# Nanobody design against Cas2

The target was the CRISPR-associated endoribonuclease Cas2 from Alphaproteobacteria.

Target sequence: MALFVISYDLHNQRDYPRIWQRLEELGAAKLLESLWLLDINNSTTEVRDHLKSYIDQDDSLAVIELKQGSMWATVRAMPNGINWLKQHLRS

Starting nanobody (VHH), numbered sequentially along the chain: QVQLQESGGGLVQAGGSLRLSCAVSGSGIGINFTGWYRQAPGKQREFVASINSGGKIYYRDSVKGRFTISRDNAKNTVYLQMNSLKPEDTAVYYCNAFIIDLLEGGVKTLYWGQGTQVTVSS

The two are predicted to dock like this:
């Protein structure tokens, strides 16, 4: 099982972007407005290639693998993302 | 072991139809969503259609009205009915599935099939 930070820049404002629904279906946890955390048994490139189908042609996407034991700190982050960090990256 | 097996590809004339199937095999699995992608030679793989466990369906704009995704939950099989085929639909078609291993602590994996060739001649 690998751990990922996923972030994007979306140029078209939507009330419910398509990538939000797919990230929720993958069980990802939203930490910030455009930053999600995911545990999944796939490579970094497989995650990127899957998710790029859910953004527009002019949007940007980054997928970064986290190492076990990575340190973290947040200010006013969303509760589901904080819970994910506590569960997967013990502080 | 989870396996995805595509079938139903082939050679067809423009305007024709094909029905692709993707059978998901494995014990102790939960299937969260399934979908179809395609890749033409020298091109990037692109999304075609998907269906999630709640029945929500999404299509690539260029195939709306021509392609229909469906599934048979009893057979763990997803289908892509392709009508009014055009030469630009020529590609290797891949199914994928997001699968939760219910026997191994809920390990979540995206799986891809090996692909099936669809060739649409003019």

Every structure and outcome here came from computational prediction, and none was measured in a lab.

## 1. L110A

With L110A, predicted affinity fell sharply, and the starting design remained the reference. The binder's L110, in CDR3, had packed against target L26, I40 and H50 while its backbone hydrogen-bonded to target N42. The alanine candidate could not be placed on the target with confidence. Alanine keeps the backbone but loses most of the side chain, so the likely cost was the hydrophobic bulk that had bridged the target's helices and strand.

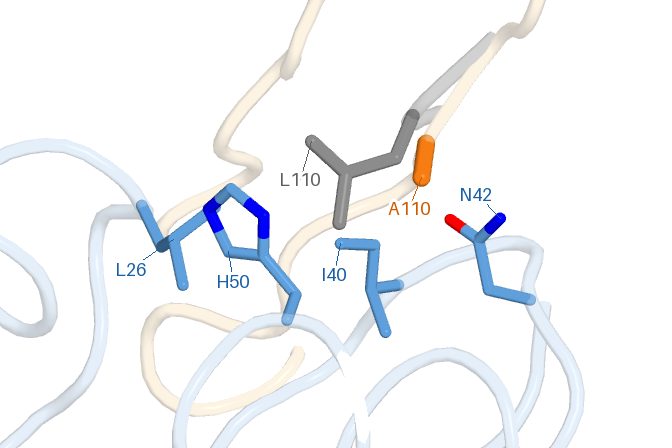
L110A laid onto the earlier design's pose, with the old side chain in gray, the new one in orange and target L26, I40, N42 and H50 in blue. Dashes in these pictures mark polar contacts in a single prediction; a bond that most other predictions lack is treated as absent in the text.

## 2. T109S

T109S was predicted to be harmless but brought no gain, and it was not kept. This CDR3 threonine had both hydrogen-bonded to and packed against N41, in a target loop. Serine kept the hydrogen bonding and also engaged the backbone of N41, but lost the packing. That suggested a small hydroxyl side chain was enough here, with or without the methyl group.

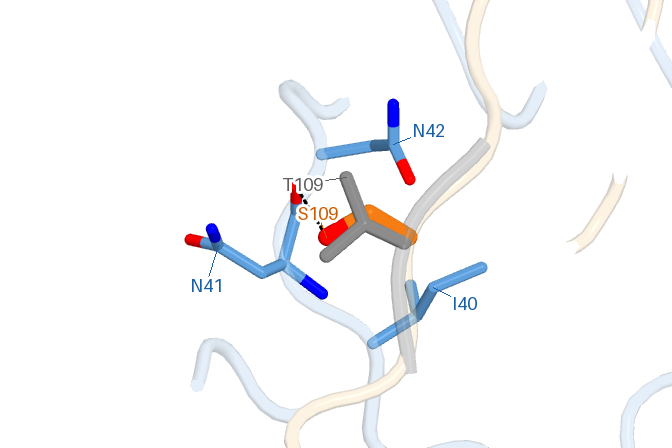
T109S beside target I40, N41 and N42.

## 3. K108R

The K108R candidate was expected to be a stronger binder and became the reference. The CDR3 lysine had formed a salt bridge with target D39 and hydrogen bonds to the backbone of target L26 and D39, while its own backbone paired with that of target N41. Arginine preserved these interactions and gave up only some packing on D39. No new contact accounted for the gain, though the broad guanidinium group may have reached the carboxylate and the backbone oxygens with better geometry.

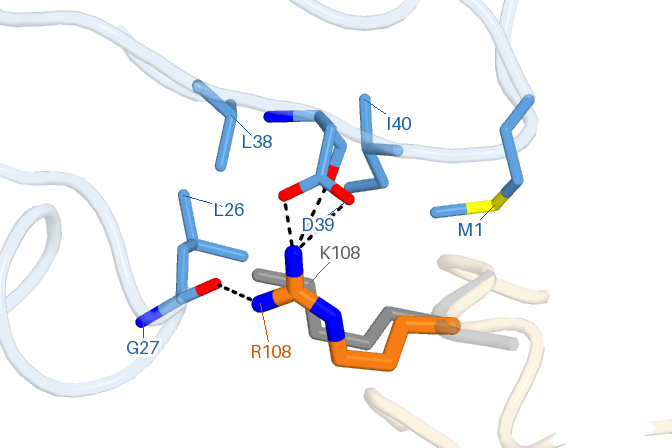
K108R with target M1, L26, G27, L38, D39 and I40.

## 4. F98L

F98L left predicted affinity about where it was, so the reference kept its phenylalanine. The ring, in CDR3, had rested on target L26 and I40, whereas the smaller leucine reached only L26. An aliphatic side chain apparently served this hydrophobic patch about as well as an aromatic one.

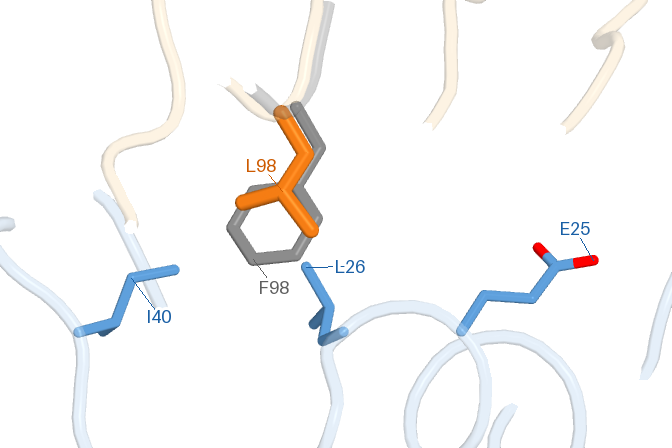
F98L near target E25, L26 and I40.

## 5. S50K

S50K was predicted to be very harmful and was discarded. The binder's S50, in CDR2, had hydrogen-bonded to R22 on a target helix. With lysine, no reliable binding pose emerged. A long, positively charged side chain beside an arginine could have caused both crowding and repulsion.

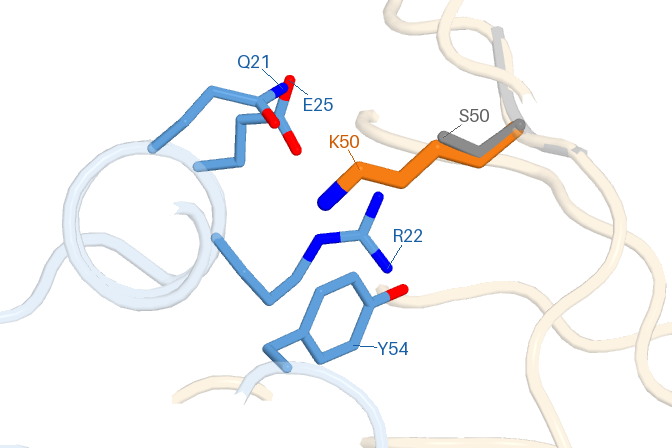
S50K laid onto the earlier design's pose, with target Q21, R22, E25 and Y54.

## 6. F33A

F33A ranked about level with the reference and was not carried forward. The CDR1 phenylalanine had covered target R22, E25, L26 and H50, while alanine only grazed R22 and E25. The binder also lost the hydrogen bond from S50 to target R22 and the packing of Y58 on target Q21.

In exchange, the binder's framework residues Y37, Q44 and F47 gained packing on target H50, K52 and P17, respectively. This redistribution may have offset the missing ring.

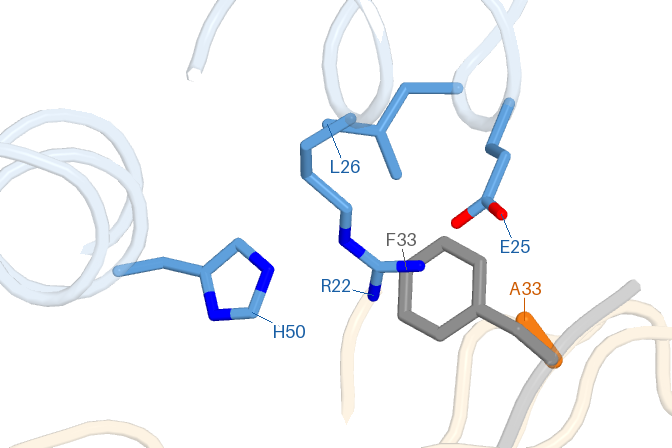
F33A facing target R22, E25, L26 and H50.

## 7. S50W+F98L+R108Q

Together, S50W+F98L+R108Q ranked far worse, and none of the changes was kept. On the binder, W50 packed against target R22 where serine had hydrogen-bonded, and L98 still reached target L26 and I40. Q108 retained the hydrogen bonds to the target backbone and packed on I40, but being neutral it lost the salt bridge to target D39. Elsewhere, binder Y37 gained packing on target H50, while binder F33 and V107 lost theirs on target H50 and M1, respectively.

F98L had been tolerated alone, which made the lost charge and the bulky tryptophan the likelier causes. This candidate could not separate them.

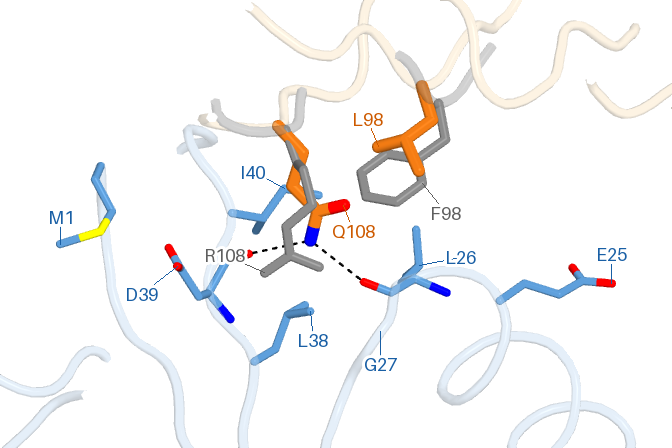
R108Q and F98L with target M1, E25, L26, G27, L38, D39 and I40.

## 8. I100T

Predicted affinity rose with I100T, which joined K108R in the new reference. Neither isoleucine nor threonine at this CDR3 position made a lasting contact with the target. The differences appeared elsewhere: binder Q44 packed on target K52, and binder N96 hydrogen-bonded to target H50. The effect was presumably indirect, perhaps through the way the loop settled with a smaller, more polar residue.

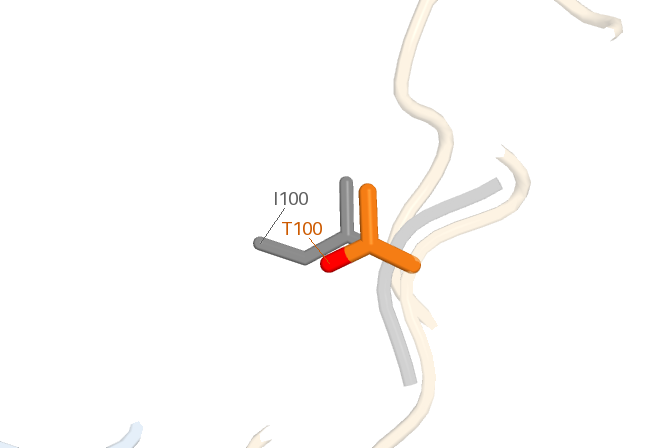
I100T, with no target residue close enough to be drawn.

## 9. Y58H+F98L+R108K

The Y58H+F98L+R108K candidate was expected to be a much weaker binder, so the reference stood. In the binder's CDR2, H58 kept the tyrosine's packing on target Q21 and added a hydrogen bond to it. Binder L98 touched target L26 but no longer I40, and K108 kept the salt bridge to target D39 along with the backbone hydrogen bonds. Binder Q44 lost its packing on target K52.

These modest shifts did not explain so large a drop. Returning to lysine undid an earlier gain and probably contributed, but Y58H was never tested alone and the blame could not be divided.

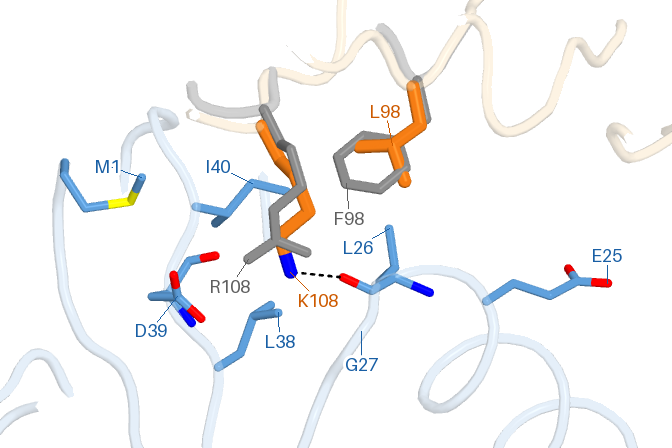
R108K and F98L with target M1, E25, L26, G27, L38, D39 and I40.

## 10. N52H+R108L+L110M

N52H+R108L+L110M sent predicted affinity steeply down and was dropped. In the reference, binder N52 in CDR2 had only brushed target E25, whereas R108 and L110 had engaged the target around L26 and D39 to N42. The candidate had no dependable pose, so its contacts could not be read. Leucine at 108 can form neither a salt bridge nor side-chain hydrogen bonds, which made it a plausible cause. The histidine or the more flexible methionine could also have contributed.

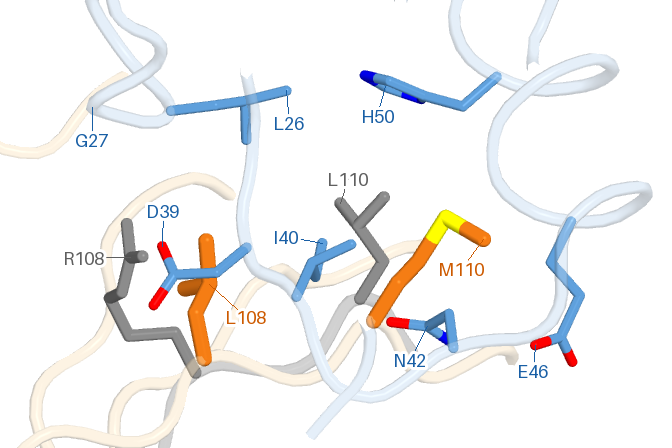
R108L and L110M with target L26, G27, D39, I40, N42, E46 and H50.

## 11. S50N

S50N made no real difference to the ranking, and serine stayed. Asparagine at this CDR2 position hydrogen-bonded to target R22, as serine had. Set beside the lysine and tryptophan candidates, this suggested that a compact, neutral, polar residue suited the spot.

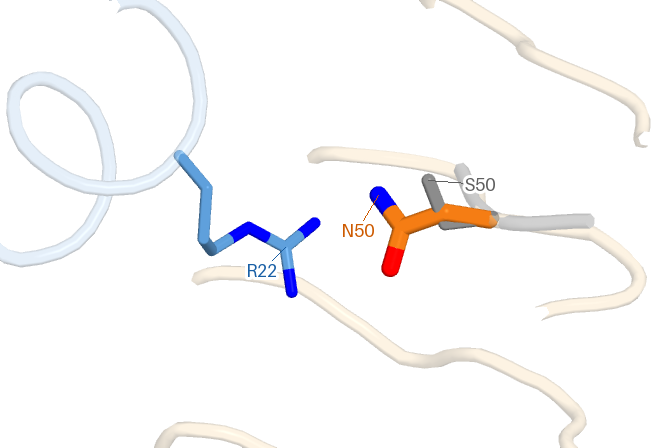
S50N next to target R22.

## 12. G30R+N32G+L103N

G30R+N32G+L103N was predicted to be helpful, and all three changes entered the reference. Binder positions 30 and 32 lay in CDR1 and 103 in CDR3, and none held a steady target contact before or after. The only addition was packing of binder R108 on target M1. Altered loop shape or flexibility might have been responsible, but the contacts offered little explanation, and no single change could be credited.

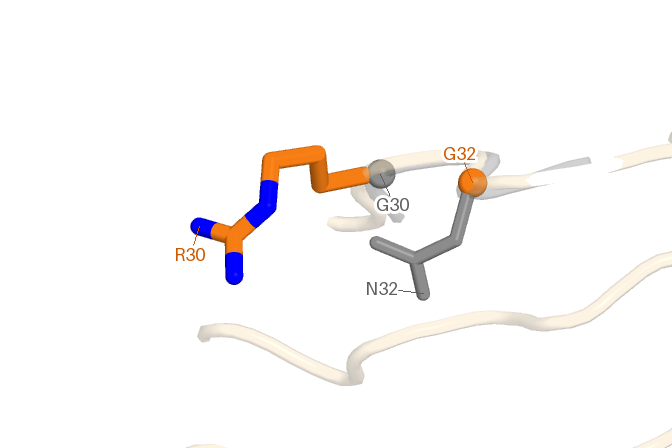
G30R and N32G, with no target residue near enough to be drawn.

## 13. F98N

F98N ranked much worse than the reference and was rejected. Asparagine traded the CDR3 ring's packing on target L26 and I40 for a hydrogen bond to the backbone of target E25. Binder Y37 also lost its hydrogen bond to target R22 and its packing on target S53 and Y54. Binder F33 gained packing on target H50, as did binder N52 on target E25. Since leucine had been tolerated at 98, the position seemed to need hydrophobic cover for L26, which a hydrogen bond did not replace.

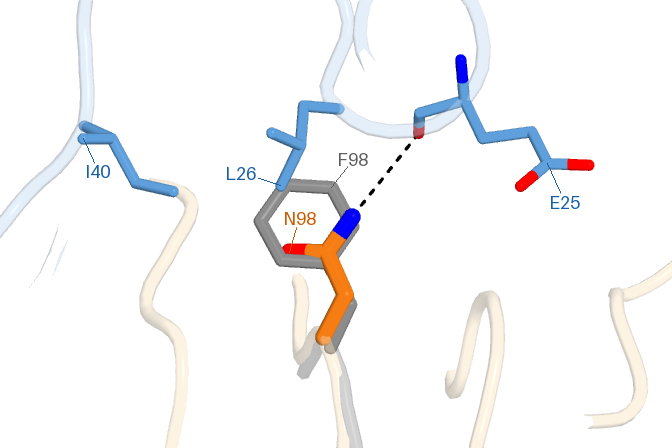
F98N near target E25, L26 and I40.

## 14. T109W

T109W was expected to make a far weaker binder and was set aside. The CDR3 threonine had hydrogen-bonded to and packed on target N41, but the tryptophan candidate found no convincing pose. Given that serine had been acceptable, the large indole probably did not fit against this target loop, and it also removed the hydroxyl.

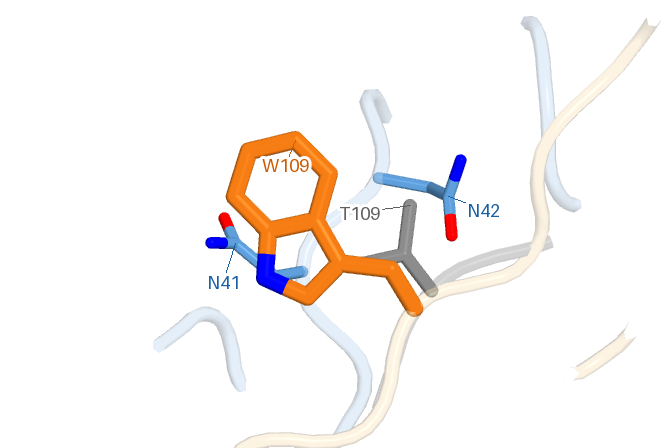
T109W beside target N41 and N42.

## 15. V107S

Predicted affinity held roughly steady with V107S, and the reference was unchanged. The CDR3 valine had packed on target N41, while serine made only glancing contact with target M1 and N41. The packing at this position therefore appeared to contribute little.

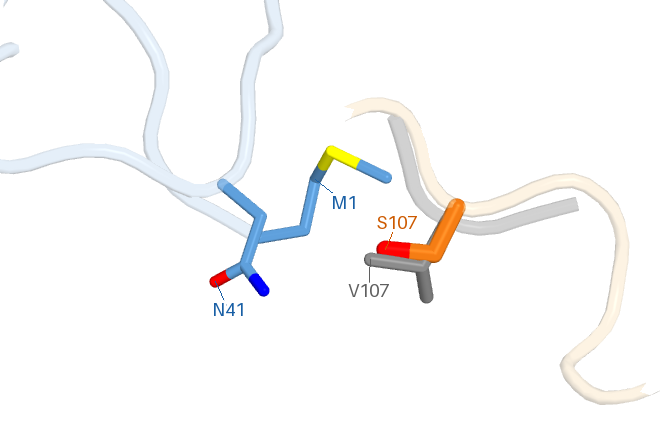
V107S with target M1 and N41.

## 16. F33H

F33H was predicted to be strongly harmful and was not adopted. The CDR1 histidine still packed on target R22 and E25 but lost the phenylalanine's contact with target L26. Binder Y37 lost its hydrogen bond to target R22, and binder N52 gained packing on target E25.

Losing L26 was not a sufficient explanation, because alanine had lost it too without penalty, albeit in an earlier reference. A polar ring may have been harder to accommodate here than a gap.

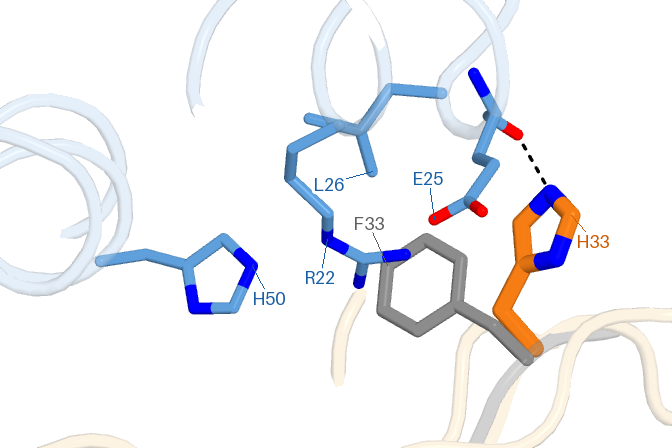
F33H facing target R22, E25, L26 and H50.

## Final design

The best design was candidate 12, which carried G30R+N32G+I100T+L103N+K108R. It ranked far better than the starting nanobody, and its interface was predicted with confidence.

Final sequence: QVQLQESGGGLVQAGGSLRLSCAVSGSGIRIGFTGWYRQAPGKQREFVASINSGGKIYYRDSVKGRFTISRDNAKNTVYLQMNSLKPEDTAVYYCNAFITDLNEGGVRTLYWGQGTQVTVSS

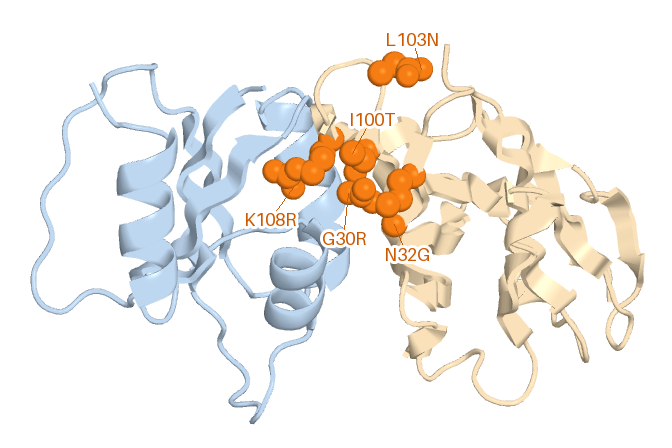
The final complex, with the target in pale blue, the binder in pale orange and the side chains that differ from the start as orange spheres.

## What the predictions favored

The modelled interface relied on binder residues 108 to 110 lying along target D39 to N42. At 108, the predictions favored a positive charge facing D39, with arginine ahead of lysine. Neutral replacements appeared only in combined changes, which ranked poorly. Position 109 suited a small hydroxyl residue, threonine or serine, against target N41. Position 110 favored leucine over alanine, although in the final model its packing was confined to target H50.

Against the target's helices, binder position 98 called for a hydrophobic residue, phenylalanine or leucine, over L26. Binder position 50 suited serine or asparagine near target R22, and position 33 accepted phenylalanine or alanine. The binder's Y37, Q44, F47, N96 and W112 covered the target helix bearing H50 to Y54, but none was varied, so their preferences remained unknown.

The predictions argued against lysine at binder position 50, histidine at 33, asparagine at 98, tryptophan at 109 and alanine at 110. Apart from K108R, the predicted gains came from CDR positions with no steady target contact, so loop residues just outside the interface were also worth varying.